# Recognizing a strand and a helix on a Bet v I family protein

A binding site made of a strand, a helix and nearby loops asks for several kinds of chemistry at once. Backbone groups need hydrogen-bond partners, nonpolar side chains need cover from water, and charged groups need either a counterpart or continued access to solvent. The target here, a Bet v I/Major latex protein domain-containing protein from Brassicales, presents this mixture to a minibinder of 63 residues. All structures and binding outcomes below are computed predictions, and none has been measured in an experiment.

Target sequence: MATSGTYVTEVPLKGSAEKHYKRWRSENHLFPDAIGHHIQGVTIHDGEWDSHGAIKIWNYTCDGKPEVFKERREIDDETNSVTFRGLEGHVMETLKVYDVIFQFIQKSPEDIICKITMIWEKQNDDSPEPINYMKFVKSLAADMDDHVLKAT

Starting binder sequence: SGLTLVAVPKGDVATFLVLEDGVEDDDLALFRLEVANDPESVASVIRQLAAEFGISPSNVRFR

In silico complex, binder last:
Amino acid sequence: MATSGTYVTEVPLKGSAEKHYKRWRSENHLFPDAIGHHIQGVTIHDGEWDSHGAIKIWNYTCDGKPEVFKERREIDDETNSVTFRGLEGHVMETLKVYDVIFQFIQKSPEDIICKITMIWEKQNDDSPEPINYMKFVKSLAADMDDHVLKAT
Amino acid sequence: SGLTLVAVPKGDVATFLVLEDGVEDDDLALFRLEVANDPESVASVIRQLAAEFGISPSNVRFR
Repeated sequence: MATSGTYVTEVPLKGSAEKHYKRWRSENHLFPDAIGHHIQGVTIHDGEWDSHGAIKIWNYTCDGKPEVFKERREIDDETNSVTFRGLEGHVMETLKVYDVIFQFIQKSPEDIICKITMIWEKQNDDSPEPINYMKFVKSLAADMDDHVLKAT
Repeated sequence: SGLTLVAVPKGDVATFLVLEDGVEDDDLALFRLEVANDPESVASVIRQLAAEFGISPSNVRFR
């Protein structure tokens, strides 16, 4: 049984990789209005909305349960990637490493993918693997798609 | 459940697709996951995805 691992998925999205990246990189304050059934709030603990190294706190609902997650983000404009480095939260009760990378890649003029990479390590051998959190973050990207498209 | 779990072990990577029964277009998968292609990781992912999506063992297929 693996105690650590890496999950990768790809989410097909429409429009512009740059606009999707900007949403995840700089505009997390729009998430509650856009996908409020998933994300009820995002607050800045340290830094600014668009800062590399900012620390943000997320209030969200996963599998019908309200949870809290604190992360430090890393921004890579060269690859259109945002990394959420897990610091604290409900997810960290079962995982001692939980890092999620969202990368937005333009495939054609109208089509992009969001490549999601999840790097994880269990707190304990008995902790569940984070398949449910991978399903959750995929749904965030998929459901944000329409809001980004309409904002242009 | 009406869902099929397709496992595609190839080289160093195993890809998993959750598809509605009868769907042949992988781009229509409800869920896609890549992990390391080793027997323990593959067996673990099959069990976890089947439980998460309510897929019986008879609806797990390898390509």

In the starting model, the binder's third strand runs beside target Y7, V8 and T9 and reaches toward the target helix that carries I131, M134, K135 and K138. The binder's first helix meets that same helix, along with target E129 and the target's N-terminus. Each round makes one substitution in the running best and compares the variant with it.

## Round 1: S41M

Binder S41, in the first helix, only grazes target A2. With methionine here, computed binding goes up sharply, and the variant becomes the running best.

M41 rests against target A2 and W120. Its long, flexible, nonpolar side chain probably covers surface that the short, polar serine cannot reach.

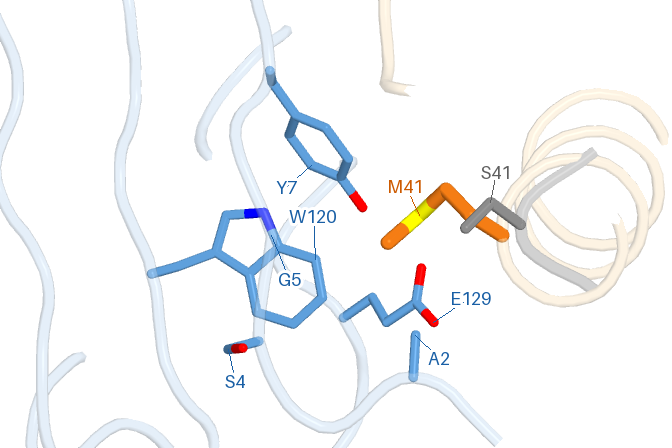
S41M is shown with the old side chain in gray, the new one in orange, and target residues including A2, Y7, W120 and E129 in blue. Only one of the repeated predictions is pictured each time, with dashes for its possible hydrogen bonds; the description keeps to bonds found in a majority of the models.

## Round 2: E34R

Binder E34, in the third strand, is hydrogen-bonded to target V8, backbone to backbone. Reversing its charge with arginine is predicted to be tolerated, without gain, and the running best keeps E34.

R34 retains the backbone bond and lies against target V8. It forms a salt bridge with target E10 but also approaches the positive target K115, so attraction and repulsion may roughly cancel.

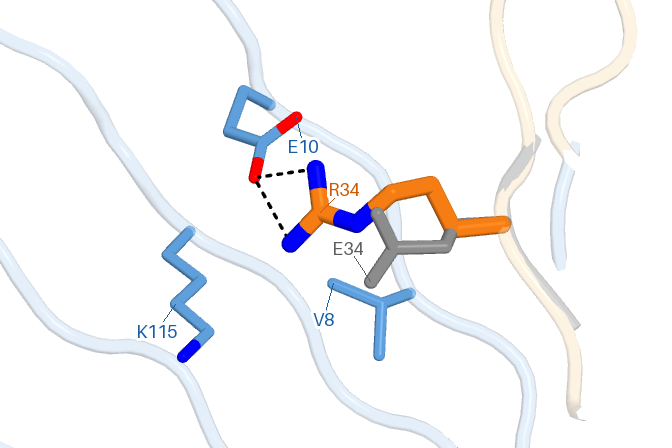
E34R is shown with target V8, E10 and K115.

## Round 3: F31Y

The ring of binder F31, in the third strand, lies against target M134, K135 and K138. Tyrosine adds only a hydroxyl group, yet it ranks far worse, and F31 stays.

The variant cannot be placed reliably on the target, so its contacts are unknown. One possibility is that the hydroxyl finds too little room, or no hydrogen-bond partner, among the methionine and the hydrocarbon stems of the lysines.

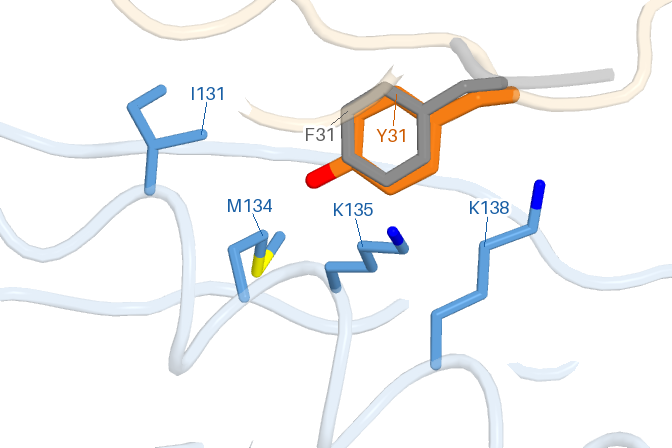
F31Y is shown with target I131, M134, K135 and K138.

## Round 4: L49I

Binder L49, in the first helix, touches target I131. Its isomer isoleucine is predicted to be advantageous and joins M41 in the running best.

I49 still touches target I131, while binder F31 loses its contact with target K138. These contacts do not explain the gain. Moving the branch closer to the backbone may improve the local fit while preserving the nonpolar character.

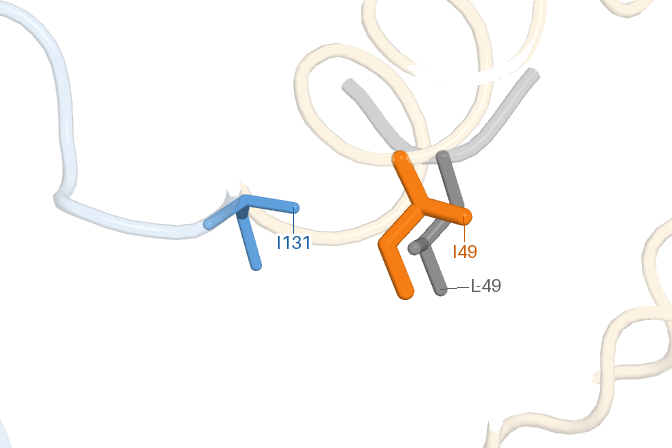
L49I is shown beside target I131.

## Round 5: L33E

Binder L33, in the third strand, contacts both Y7 on the target strand and M134 on the target helix. Predicted affinity decreases steeply with glutamate, and the substitution is set aside.

No dependable model of the complex emerges. A likely reason is that a carboxylate in this nonpolar spot would have to shed water with no positive partner to compensate, while the leucine's hydrophobic contacts would be lost.

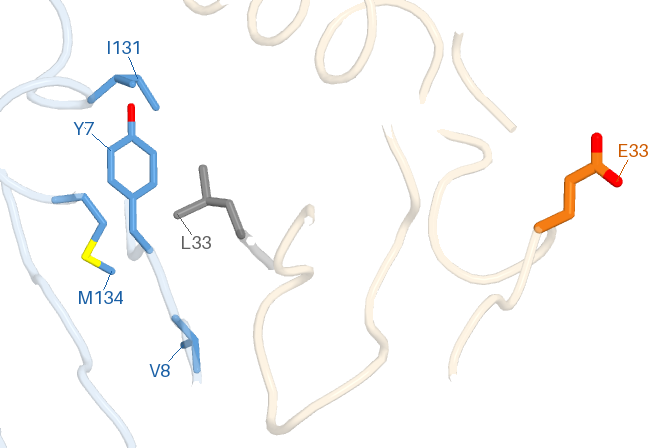
The L33E variant is laid onto the earlier design's pose, with target Y7, V8, I131 and M134.

## Round 6: Q48W

Binder Q48, in the first helix, leans on target E129 and I131. Tryptophan is predicted to be severely damaging, so the running best is unchanged.

The binder's position on the target becomes uncertain. The large, rigid indole probably needs more space than is available where the binder helix meets the target.

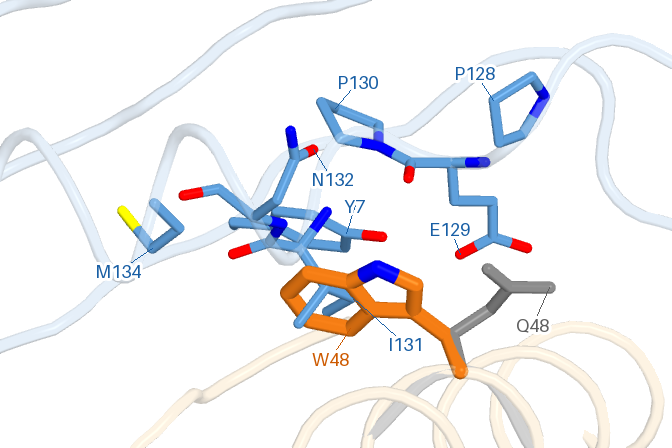
The Q48W variant is laid onto the earlier design's pose, with target residues including Y7, P128, E129 and I131.

## Round 7: S44Y

Binder S44, in the first helix, forms a hydrogen bond with target E129. Computed binding goes down sharply with tyrosine, and serine is retained.

The prediction gives no trustworthy arrangement of the two proteins. Both residues carry a hydroxyl, but tyrosine holds it much farther from the backbone, so it plausibly overshoots the partner while its ring crowds the interface.

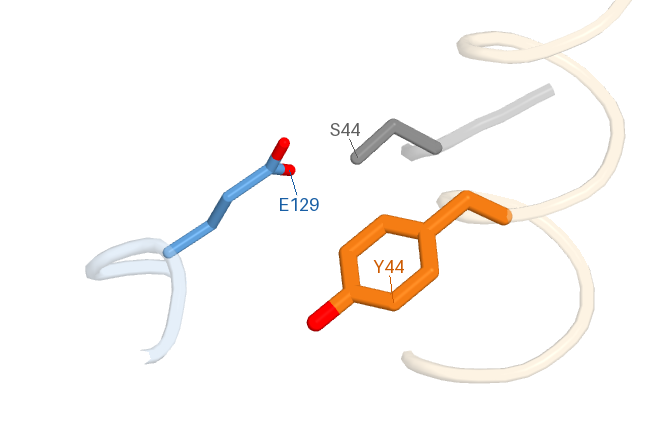
S44Y is shown beside target E129.

## Round 8: Q48A

Binder Q48, still in contact with target E129 and I131, is now changed to alanine. The variant ranks better and becomes the running best, carrying S41M+L49I+Q48A.

A48 keeps both contacts with only a methyl group. Binder S44 now touches target A2 and hydrogen-bonds to its backbone, while binder E40 loses a hydrogen bond to that backbone and binder M41 loses contact with target W120. Together with the tryptophan result, this suggests that a small residue at position 48 lets the helix settle more favorably. It also suggests that a good fit does not depend on reaching target W120.

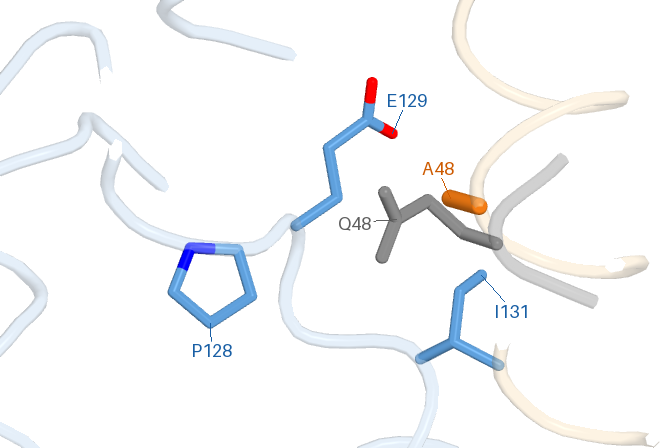
Q48A is shown with target P128, E129 and I131.

## Round 9: E34Q

In the running best, binder E34 lies against target V8 and pairs with its backbone. Glutamine, similar in shape but neutral, leaves predicted affinity about the same and is not adopted.

Q34 keeps the backbone hydrogen bond, though it no longer rests against target V8. Negative, positive and neutral side chains all rank alike here, which suggests that this position contributes mainly through its main chain.

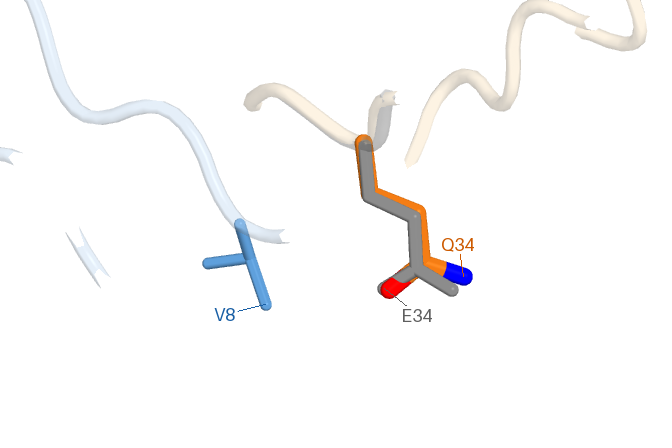
E34Q is shown beside target V8.

## Round 10: E52D

Binder E52, in the first helix, touches target I131, N132 and K135. It forms a salt bridge with that lysine but also sits near the negative target D63. Shortening it to aspartate is predicted to be tolerated, and the running best stays as it is.

D52 keeps the salt bridge and the contact with target I131. It fits less closely against target N132 and K135 but is no longer near D63, so reduced repulsion may offset the lost packing.

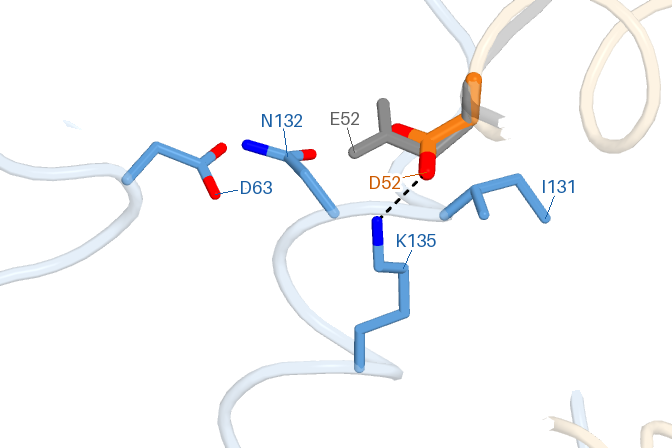
E52D is shown with target D63, I131, N132 and K135.

## Round 11: E40M

Binder E40, in the first helix, now makes only glancing contact with target M1 and A2. Methionine ranks about the same and is not carried forward.

M40 brushes the same residues just as lightly. Unlike neighboring position 41, this position seems to offer a methionine little surface to cover.

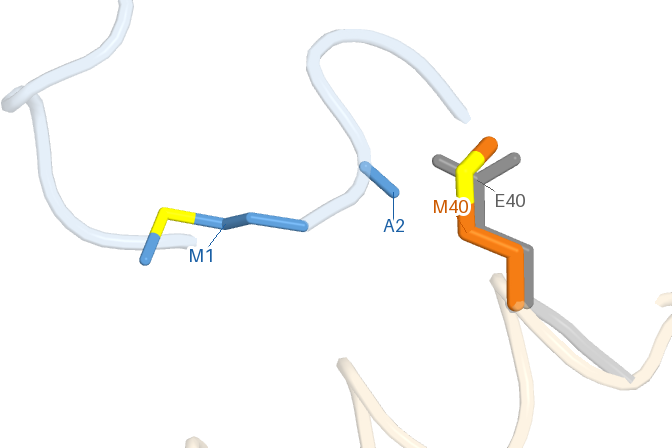
E40M is shown with target M1 and A2.

## Round 12: V8E

The binder's own V8, in its first strand, has no lasting contact with the target. Computed binding holds level with glutamate, and the running best keeps valine.

E8 also stays clear of the target. The same residue is predicted to be severely damaging at position 33, so the cost of a charge appears to depend on where it is placed.

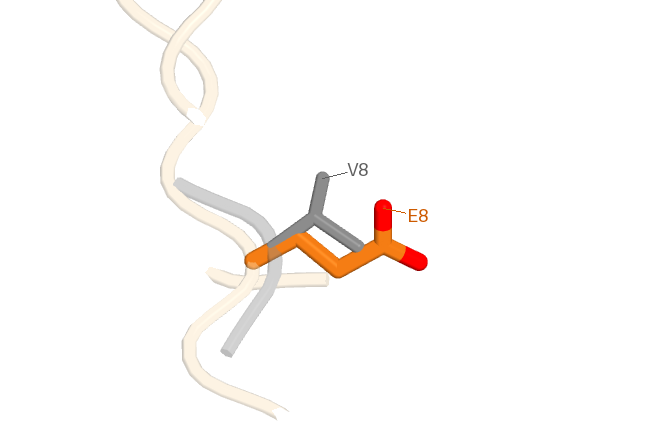
Binder V8E is shown, with no target residue close enough to be drawn.

## Round 13: L30D

Binder L30, in the third strand, uses its backbone to hydrogen-bond with target K138. Aspartate is expected neither to help nor to hurt, and L30 remains.

D30 makes the same backbone bond, and no salt bridge with the lysine appears. The side chain probably matters little because the interaction belongs to the main chain.

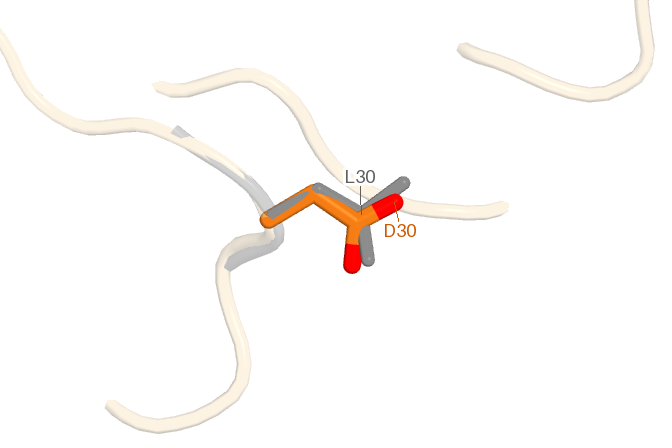
L30D is shown, with no target residue near enough to appear.

## Round 14: E20P

Binder E20 sits in the second strand and does not engage the target. Proline is predicted to be tolerated but brings no advantage, so it is left out.

P20 makes no steady contact either. Proline restricts the backbone and removes an amide hydrogen, which often disturbs a strand, but any such cost is not apparent in this ranking.

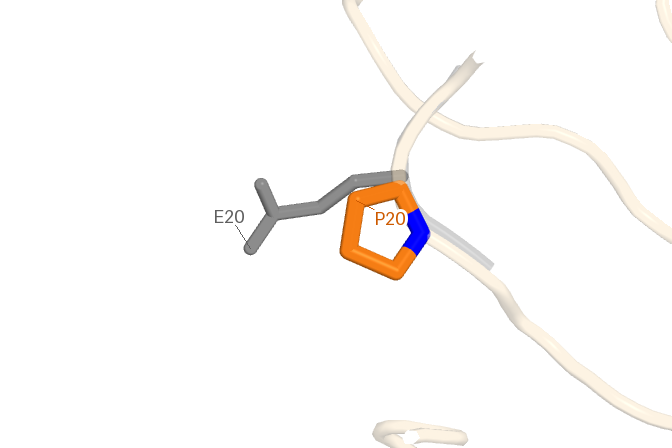
E20P is shown, with no target residue within drawing range.

## Round 15: L28R

Binder L28 lies in a loop and has no consistent partner on the target. With arginine, predicted affinity is essentially unchanged, and the running best keeps leucine.

R28 finds no partner of its own. Its charge can presumably remain in water, where it has little bearing on the interface.

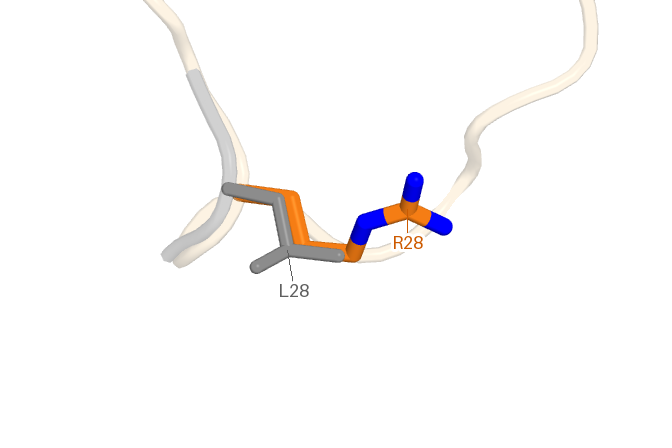
L28R is shown, with no target residue close enough to include.

## Round 16: V45I

Binder V45, in the first helix, lightly brushes target Y7 and E129. Isoleucine, larger by one methylene group, ranks far worse, and valine stays.

I45 presses more fully against target Y7, while binder S44 loses its packing against target A2. The added bulk may act as a wedge that shifts the helix away from the target's N-terminus. A light contact does not necessarily mean there is room to fill.

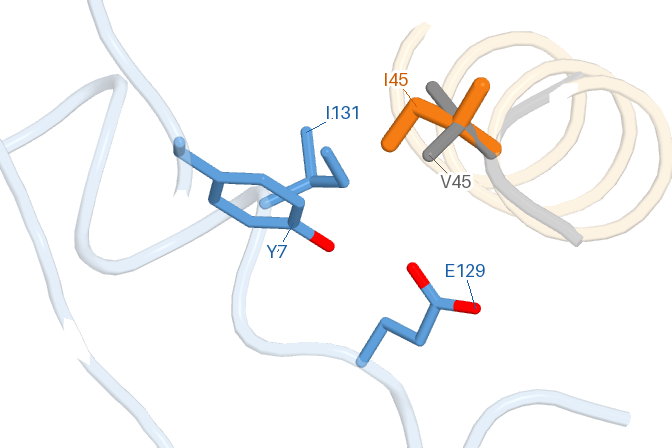
V45I is shown with target Y7, E129 and I131.

## Round 17: A48S

Binder A48 sits against target E129 and I131. Serine leaves computed binding about where it is, and alanine remains in the running best.

S48 keeps both contacts. Binder S44 loses its packing and hydrogen bond with target A2 at no evident cost, so those interactions alone probably explain neither the gain in round 8 nor the loss in round 16. Small size best accounts for the pattern at position 48, where alanine and serine rank alike, glutamine lower and tryptophan far lower.

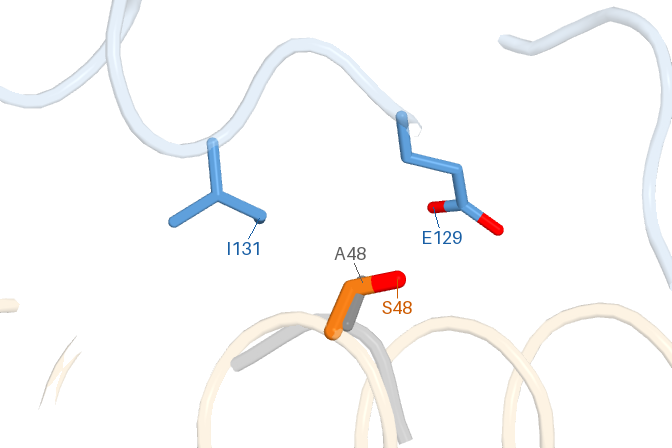
A48S is shown with target E129 and I131.

## Round 18: I46T

Binder I46 belongs to the first helix but makes no persistent contact with the target. The smaller, more polar threonine ranks about the same and is not kept.

T46 likewise has no target partner. Successive helix residues point in different directions, which probably explains why this position is more forgiving than its neighbor, position 45.

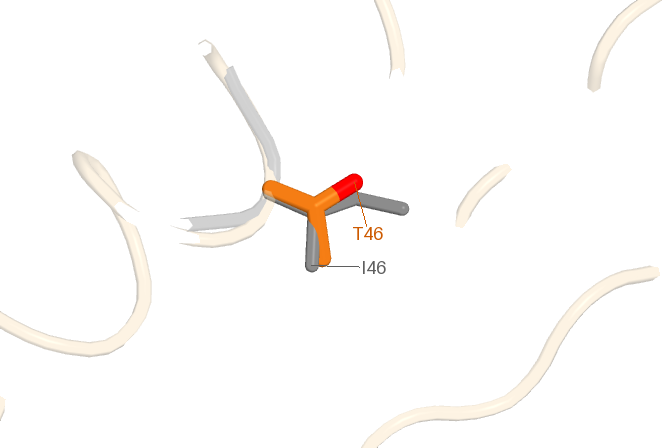
I46T is shown, with no target residue near enough to be drawn.

## Round 19: A51E

Binder A51, also in the first helix, has no regular contact with the target. Glutamate is predicted to be tolerated, without benefit, and the running best is unchanged.

E51 gains no stable interaction, although the adjacent binder E52 pairs with target K135. The added carboxylate probably stays in solvent.

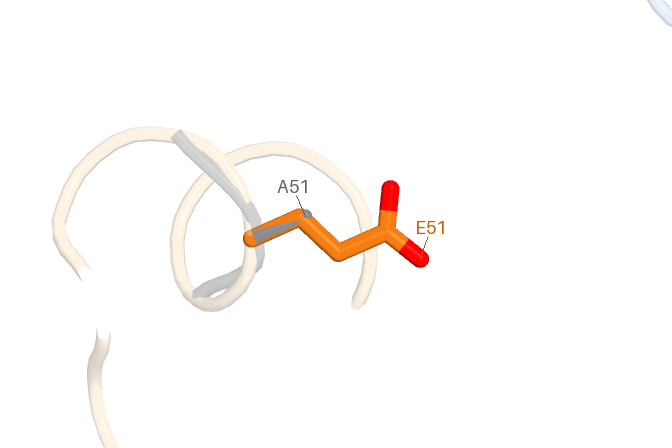
A51E is shown, with no target residue close enough to appear.

## The best design

The best design of the series carries S41M+L49I+Q48A, all in the first helix. It ranks far better than the starting design, and its interface is predicted with confidence.

Final binder sequence: SGLTLVAVPKGDVATFLVLEDGVEDDDLALFRLEVANDPEMVASVIRAIAAEFGISPSNVRFR

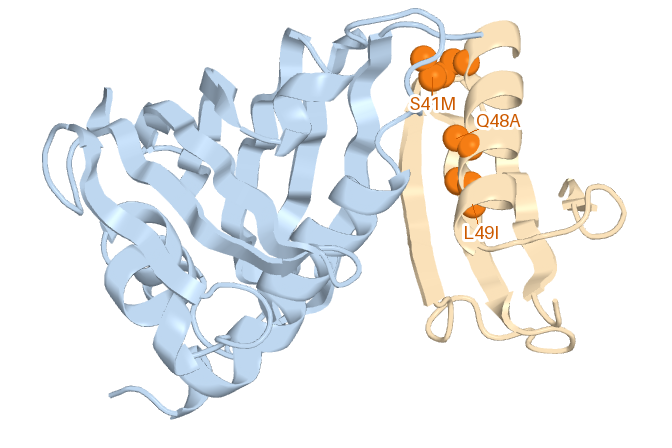
The whole final complex is shown with the target in pale blue, the binder in pale orange, and the side chains that differ from the start as orange spheres.

## What this target wants from a binder

The predictions favor a strand that combines backbone hydrogen bonds with well-fitted nonpolar side chains. The main chain at binder positions 30, 32 and 34 bonds to target K138, T9 and V8, respectively, and the side-chain changes tried at 30 and 34 make little difference. Binder F31 covers target I131, M134 and K135, binder L33 spans target Y7 and M134, and binder V35 adds contact with Y7. Phenylalanine at 31 and leucine at 33 are favored, whereas an added ring hydroxyl at 31 or a negative charge at 33 is expected to hurt greatly.

Along the binder helix, the predictions favor methionine over serine at 41, beside target A2, and isoleucine over leucine at 49, against target I131. Either glutamate or aspartate at 52 supplies a salt bridge to target K135, which binder F53 also touches. The substitutions tried at binder positions 8, 20, 28, 40, 46 and 51, with little or no target contact, leave computed binding about level.

Between positions 41 and 49, the helix face that meets the target is predicted to do best with compact side chains: serine at 44 to hydrogen-bond with target E129, valine at 45, and alanine or serine at 48. Added bulk on this face is the thing to avoid, whether an aromatic ring at 44 or 48 or a single extra carbon at 45.